An arginine sits in a loop of the target, a Bacillus group-specific protein, on a mostly helical site crowded with other arginines and lysines. The binder facing it is an 82-residue minibinder.

Target sequence: MVFTDLERPLQQGFLTDIRGIVRTLLQDMDYVVVEEDKSIITDAFVEQVIVYLEKTRFFQKWIEVDFSTVELTELLQQMEHSMRRRKSTLRQRNYFNSLLYDLSLQEDIPKDYLCMKKRLLQLEHLKEQQKKEKLRTPVST

Starting binder: GYSPAELFLVGFLYANLWNPDSGKSEEAIEADAAIYKELIAFYEEVKDDEDYEDKLEAFMKRKFGDDYEKYYDFFYEYFLAA

The predicted pose of the binder on its target:
Amino acid sequence: MVFTDLERPLQQGFLTDIRGIVRTLLQDMDYVVVEEDKSIITDAFVEQVIVYLEKTRFFQKWIEVDFSTVELTELLQQMEHSMRRRKSTLRQRNYFNSLLYDLSLQEDIPKDYLCMKKRLLQLEHLKEQQKKEKLRTPVST
Amino acid sequence: GYSPAELFLVGFLYANLWNPDSGKSEEAIEADAAIYKELIAFYEEVKDDEDYEDKLEAFMKRKFGDDYEKYYDFFYEYFLAA
Repeated sequence: MVFTDLERPLQQGFLTDIRGIVRTLLQDMDYVVVEEDKSIITDAFVEQVIVYLEKTRFFQKWIEVDFSTVELTELLQQMEHSMRRRKSTLRQRNYFNSLLYDLSLQEDIPKDYLCMKKRLLQLEHLKEQQKKEKLRTPVST
Repeated sequence: GYSPAELFLVGFLYANLWNPDSGKSEEAIEADAAIYKELIAFYEEVKDDEDYEDKLEAFMKRKFGDDYEKYYDFFYEYFLAA
């Protein structure tokens, strides 16, 4: 049964599970593929979604749903478009400002929620690296 | 047919009730669904405000405490951005 033939509640259930897979894949790669003004929906990313569907319990749950790679790519592109409309949260903006202060950096708020997630991870890594350098590098004078 | 609120709640229930390994009781899932219904009603009240997303996040923090972020992310991704 093709996706478009499903009743609306089943379509929504399938899309809900696909969005969960996308979130998991992004989290597992520390959002590294996220770039400002560039789609994350590459052939490689679509293949990772397909692999995840086939290797997990989602395969049995959705075994009756037929979709092509082209159809899945289009669904994922629509999902990314929606995800890119999301602004950073208040908690994220407060934490971002705190990290900038600790690092003595000045930067504009990232354009969207995904860019903010990536940037927060980068700033956390920079702060961690500064702490490691202080511990490993004795004062040389 | 179906309102955006109805589709969101159905999607939430499909993701949680149709997952036998979720570890949550049916009662716990229904309690979460009730909070999402309250959040949707609050959204309709504040949606025209410039800071409505911050207000929604604050609402979820009041309901779920320090663990609110995953519940708000689900609402945002599957209702506001859908």

All structures and effects on binding here are computed, not measured. Each round mutates the running best, initially the starting binder, and mutations carry forward only where stated.

## Round 1: positions 21 and 80

The mutations are D to G at position 21 and L to G at position 80. Loop residue D21 forms a salt bridge with target R57, while L80, in helix 4, has no stable target contact. Is binding preserved?

No, predicted binding is greatly reduced, and no reliable complex emerges. The lost charge or a glycine-loosened helix could be responsible.

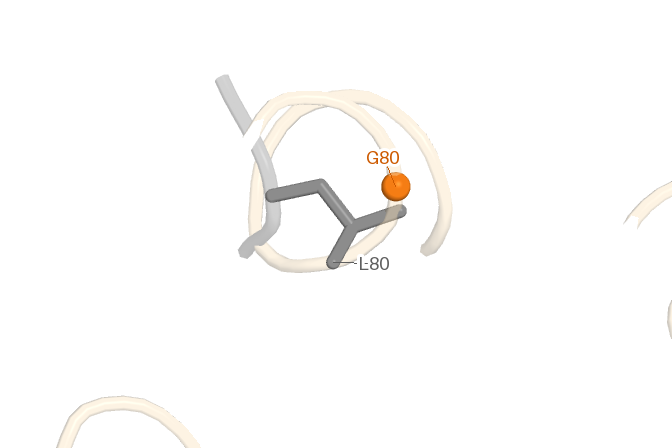
L to G at position 80, with no target residue near enough to draw; close-ups show old side chains gray, new ones orange and target residues blue. These views use one predicted model apiece and draw its polar contacts as dashes; some don't hold up in repeat predictions, and the text doesn't count them.

## Round 2: position 7

Binder L7, in helix 1, rests against target R8. With L to M at position 7, does the variant bind more tightly or more loosely than the running best?

Neither; it is predicted to bind about as well. Methionine still meets R8 and seems an adequate hydrophobic substitute, although contacts with target K61 and R91 disappear elsewhere.

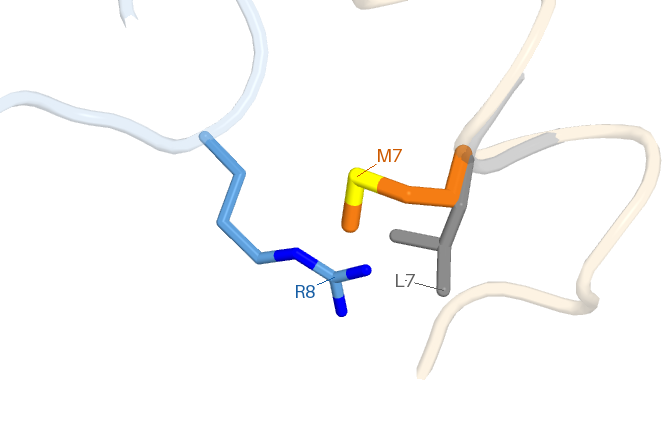
L to M at position 7, beside target R8.

## Round 3: position 74

Binder F74, in helix 4, lies against target T16. Does F to S at position 74 strengthen, weaken or preserve binding?

It weakens binding, by this estimate, and the binder's placement becomes uncertain. Serine is probably too small and polar to replace the ring's packing.

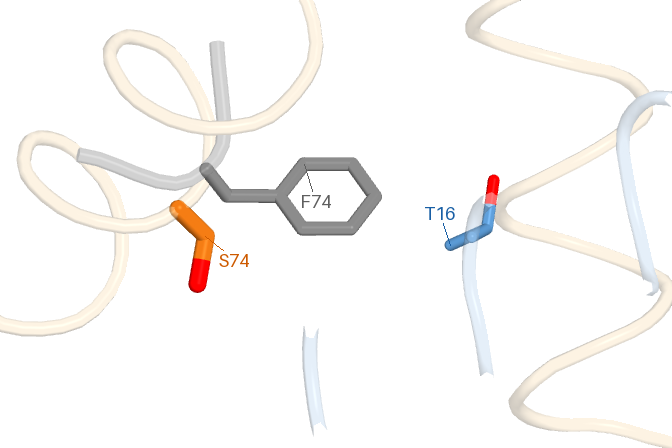
F to S at position 74, beside target T16.

## Round 4: positions 10 and 53

Binder V10, in helix 1, touches target P9, while E53, in helix 3, has no regular target partner. Do V to L at position 10 and E to R at position 53 leave binding intact?

No, they severely impair predicted binding, leaving no dependable pose. Leucine may crowd P9, or arginine may repel the positive site; the round cannot separate these.

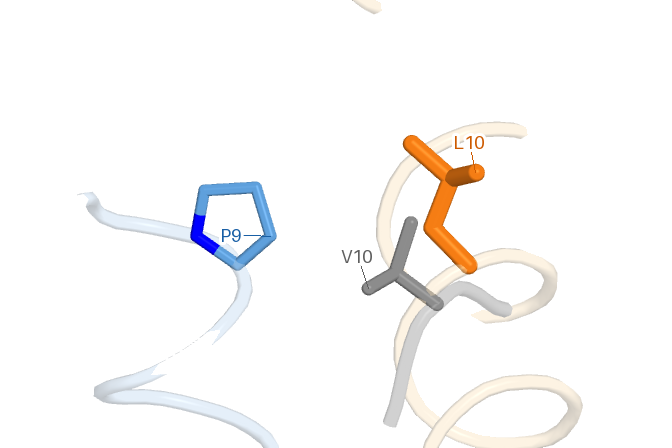
V to L at position 10, beside target P9.

## Round 5: position 15

Binder A15, in helix 1, grazes target T16, D17 and K61. Would one anticipate weaker binding from A to F at position 15?

No, comparable binding is expected. The ring settles against T16 and D17, and binder N19 gains a hydrogen bond to target R57. These added contacts do not explain the unchanged result.

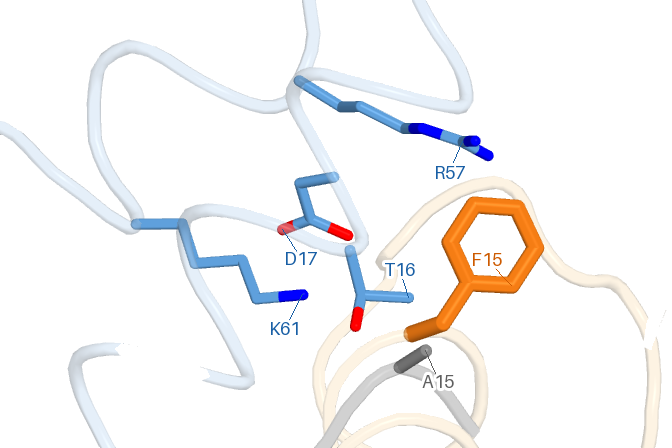
A to F at position 15, with target T16, D17, R57 and K61.

## Round 6: position 21

The mutation D to Y at position 21 replaces the loop aspartate paired with target R57. Would this variant outcompete the running best?

No, it is predicted to lose, and its docking is unresolved. A bulky, neutral ring cannot form the salt bridge and may fit this loop poorly.

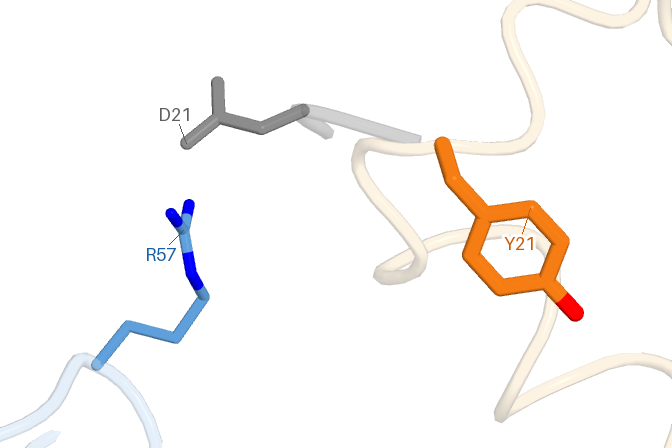
D to Y at position 21, beside target R57.

## Round 7: positions 77 and 78

In binder helix 4, E77 brushes target R19, while Y78 lies against target T16 and R19 and hydrogen-bonds to the T16 backbone. Is binding preserved with E to D at position 77 and Y to Q at position 78?

It is preserved and improved in the prediction, and both mutations carry forward. D77 forms salt bridges with target R23 and R86; Q78 keeps the packing but loses the hydrogen bond. The new charge pairs may explain the gain, though neither mutation is tested alone.

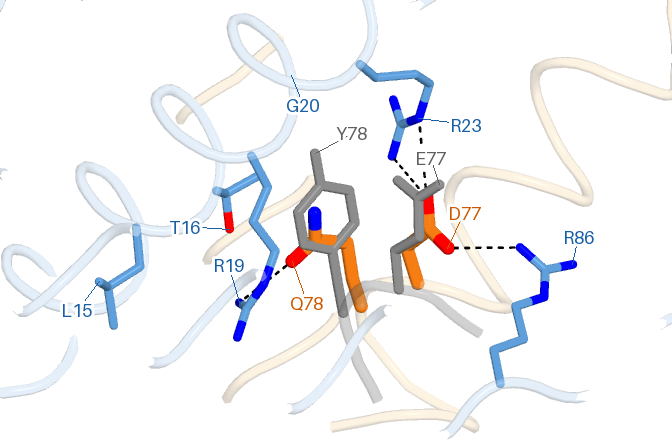
E to D at position 77 and Y to Q at position 78, with target T16, R19, R23 and R86.

## Round 8: position 73

Binder D73, in helix 4, forms a salt bridge with target R86 and a hydrogen bond with target Y113. Does D to Y at position 73 make binding tighter or looser?

Predicted binding is far looser, with no trustworthy pose. A large, uncharged ring probably suits this polar spot much less than a compact acid.

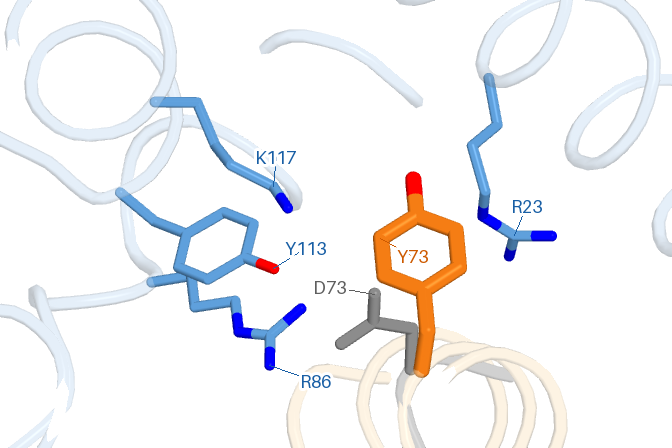
D to Y at position 73, with target R23, R86, Y113 and K117.

## Round 9: positions 7 and 18

Binder L7 now contacts target R8 and Q12, and loop residue W18 leans on target K61. Do L to N at position 7 and W to Q at position 18 strengthen, weaken or preserve binding?

They weaken it, by this estimate. N7 makes no lasting contact, Q18 only skims target L10, and binder Y2 and Y14 lose contacts with target P9 and K61, respectively. Reduced packing around helix 1 is a plausible cause, with each mutation's share unknown.

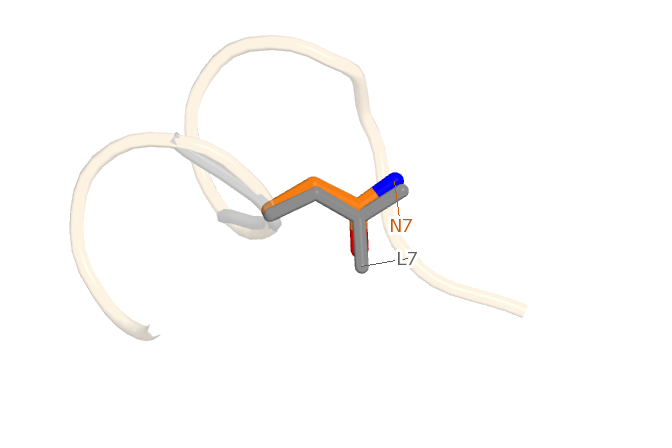
L to N at position 7, with no target residue near enough to draw.

## Round 10: position 78

Binder Q78 sits against target T16 and R19. Does Q to N at position 78 leave binding intact?

Yes, and it greatly improves predicted binding, so N78 joins the running best. Asparagine hydrogen-bonds to both T16 and R19. Being one methylene shorter, it probably places its amide where these partners can use it.

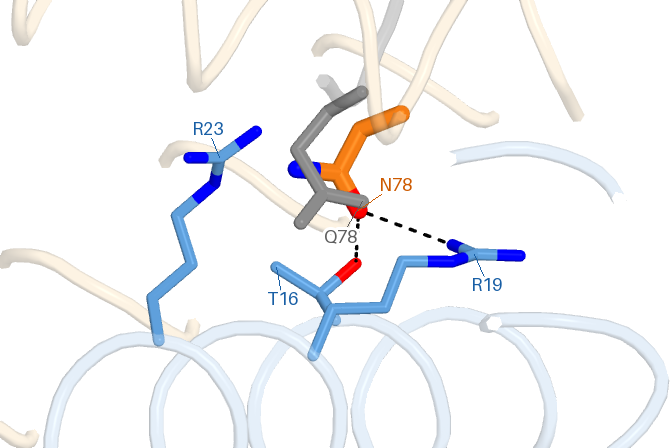
Q to N at position 78, with target T16, R19 and R23.

## Round 11: positions 7 and 16

In binder helix 1, L7 touches target R8 and Q12, while N16 has no consistent target contact. Would one anticipate weaker binding from L to N at position 7 with N to H at position 16?

Yes, much weaker binding is expected. N7 reaches only R8, and H16 finds no partner. Binder D21 loses its bridge to target R57, although binder E57 gains contact with target L90. Both N7 variants fare poorly, hinting that this position prefers a hydrophobic residue, but neither isolates it.

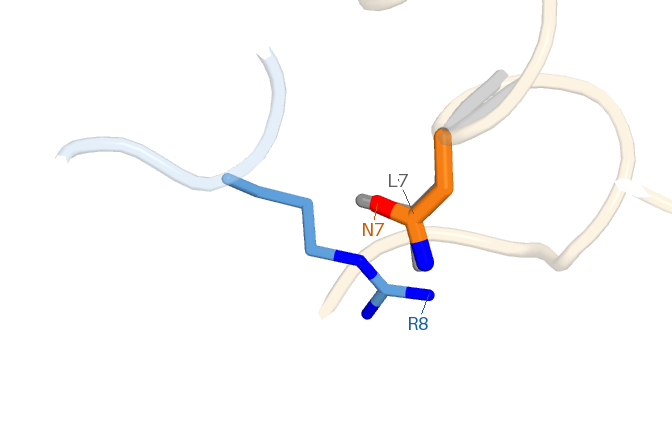
L to N at position 7, beside target R8.

## Round 12: positions 66 and 73

Binder loop residue D66 grazes target R91, while D73 now bridges target R23 and R86 and hydrogen-bonds to target Y113. Would a variant with D to M at position 66 and D to E at position 73 outcompete the running best?

No, it is predicted to lose heavily, and no credible pose remains. Removing one acid and lengthening another could each disturb the fit to these arginines.

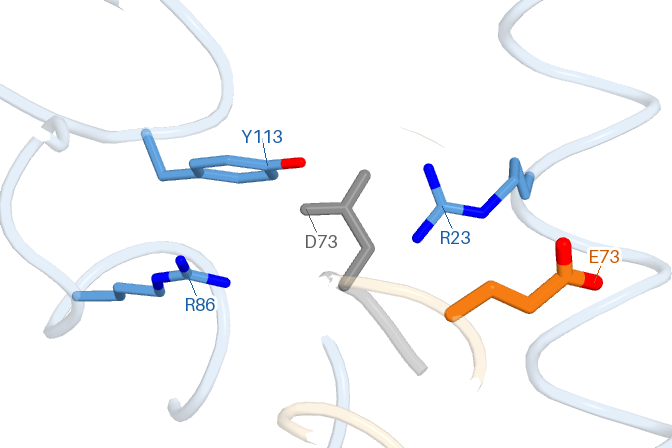
D to E at position 73, with target R23, R86 and Y113.

## Round 13: position 73

Here D to E at position 73 comes alone, replacing the aspartate that links target R23, R86 and Y113. Is binding preserved?

No, predicted binding is reduced. E73 keeps R23 and pairs with target K117, but gives up R86 and Y113, so reach appears to matter alongside charge. The milder drop suggests that M66 adds to the loss in round 12.

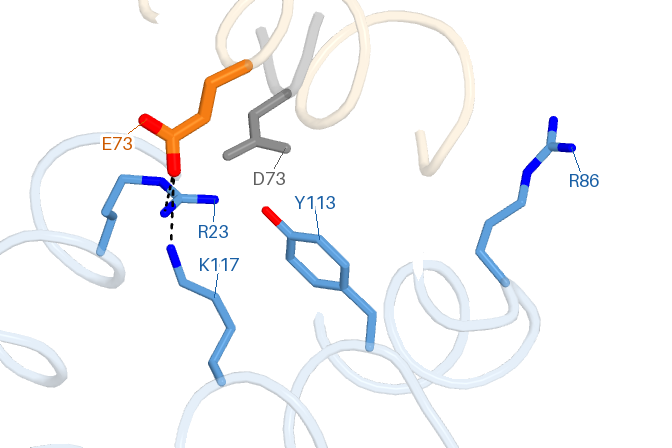
D to E at position 73, with target R23, R86, Y113 and K117.

## Round 14: position 77

Binder D77 forms a salt bridge with target R23. Does D to N at position 77 give tighter or looser binding?

Modelled binding is much looser. The bridge disappears, while N77 makes a backbone hydrogen bond with target R19 and binder N19 meets target R57. Since size hardly changes, the missing charge is the likely cause.

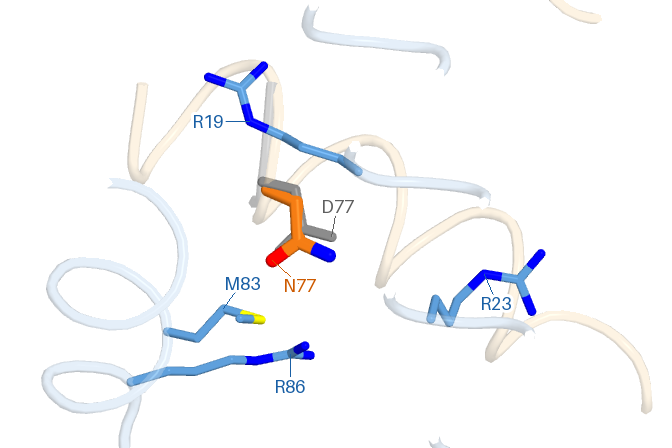
D to N at position 77, with target R19, R23, M83 and R86.

## Round 15: position 2

Binder Y2, in a loop, covers target R8 and P9. Does Y to A at position 2 strengthen, weaken or preserve binding?

It weakens binding, by this estimate. Alanine holds no target contact. Binder Y14 picks up P9 and binder Y76 hydrogen-bonds to the backbone of target S82, apparently without making up for the lost ring.

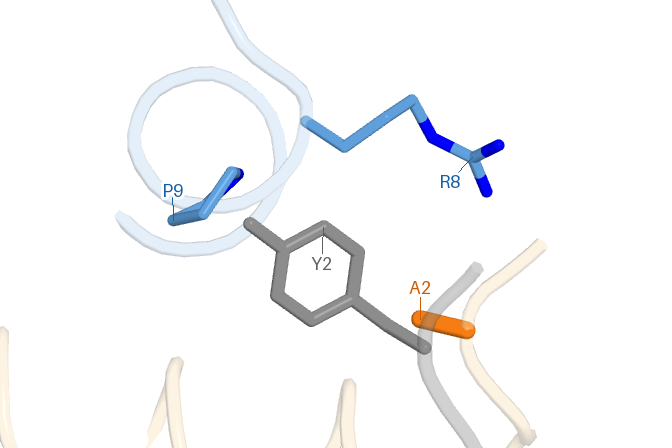
Y to A at position 2, with target R8 and P9.

## Round 16: position 76

Binder Y76, in helix 4, lies against target R86. Does Y to Q at position 76 leave binding intact?

No, it impairs predicted binding. Q76 still touches R86 and binder N19 meets target R57, but binder D73 loses its hydrogen bond to target Y113. A flat ring may support the arginine better than a flexible amide does.

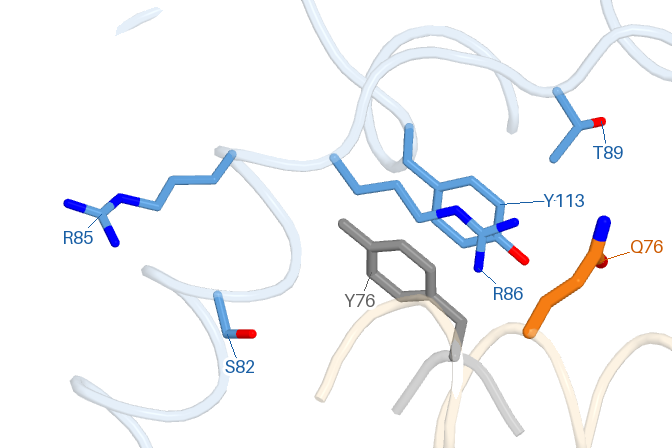
Y to Q at position 76, with target S82, R85, R86, T89 and Y113.

## Round 17: position 76

The mutation Y to D at position 76 puts an acid in place of the ring against target R86. Would one anticipate weaker binding?

Yes, weaker binding is expected, even though D76 forms a salt bridge with R86 and binder N19 again meets target R57. As with glutamine, losing the aromatic surface seems to outweigh what replaces it.

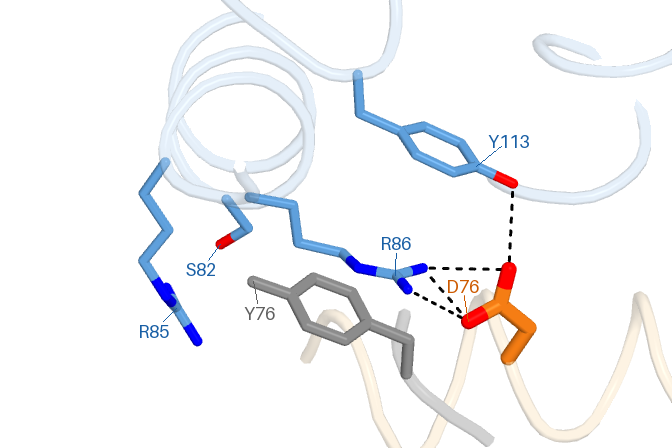
Y to D at position 76, with target S82, R85, R86 and Y113.

## Round 18: position 18

Binder loop residue W18 rests on target K61. Would a variant with W to D at position 18 outcompete the running best?

Yes, it is predicted to, and D18 carries forward. It only brushes target R57, which gains contact with binder N19 and loses its bridge to binder D21. The contacts do not clearly explain the gain; general attraction to the positive surface may contribute.

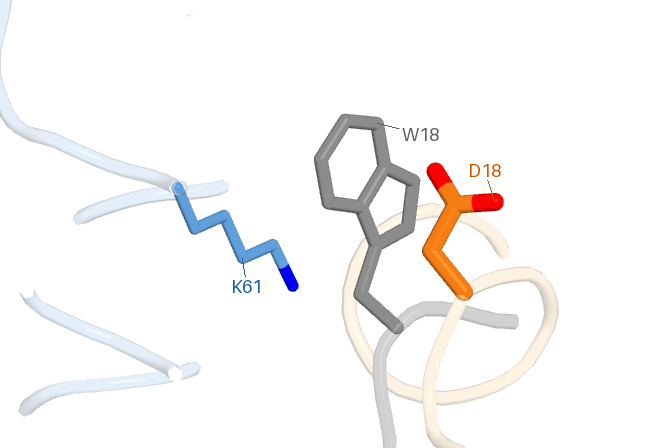
W to D at position 18, beside target K61.

## Round 19: position 8

Binder F8, in helix 1, makes only glancing contact with target Q12. Is binding preserved with F to S at position 8?

No, predicted binding is sharply reduced. S8 has no stable partner, binder Y68 leaves target R91, and binder D73 loses its bridge to target R23, despite new contacts with target K61 and R85. Such distant changes suggest that F8 supports the binder's own fold.

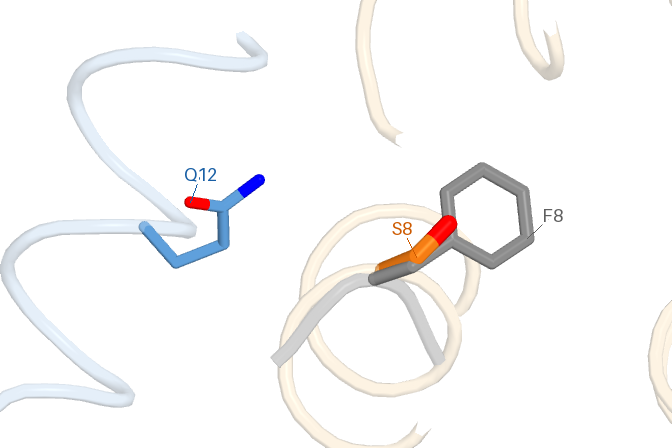
F to S at position 8, beside target Q12.

## What the predictions favor

The best design in the series comes from round 18 and is predicted to bind far better than the start. Its net mutations are W to D at position 18, E to D at position 77 and Y to N at position 78.

Final binder: GYSPAELFLVGFLYANLDNPDSGKSEEAIEADAAIYKELIAFYEEVKDDEDYEDKLEAFMKRKFGDDYEKYYDFFYDNFLAA

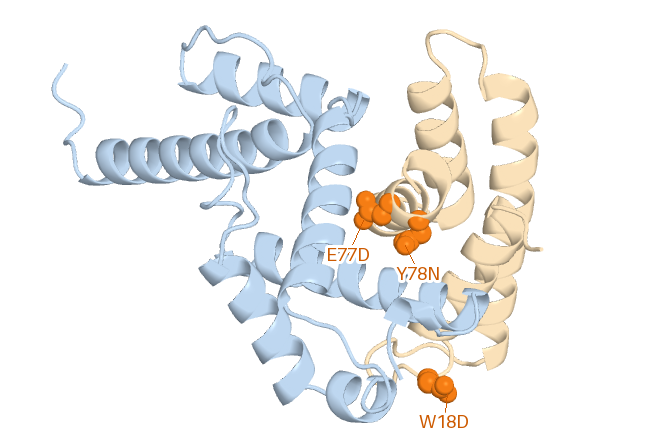
The final complex, with the target pale blue, the binder pale orange and side chains that differ from the start as orange spheres.

The predictions favor short, precisely placed polar side chains on binder helix 4: aspartate at 73 for target R23, R86 and Y113, aspartate at 77 for target R23, and asparagine at 78 for target R19. Beside these they favor aromatic rings, with F74 against target T16 and Y76 against target R86.

Near the binder's N-terminus, Y2, L7 and V10 supply aromatic and hydrophobic packing on target R8, P9 and Q12, and F8 is worth keeping despite its slight contact. In the loop near target R57, aspartate is preferred to tryptophan at 18 and to tyrosine at 21.

The predictions argue against enlarging residue 73, neutralizing residue 77, or stripping the rings from positions 2, 8, 74 and 76. Even on this positive surface, they favor keeping the ring at 76 over trading it for another salt bridge.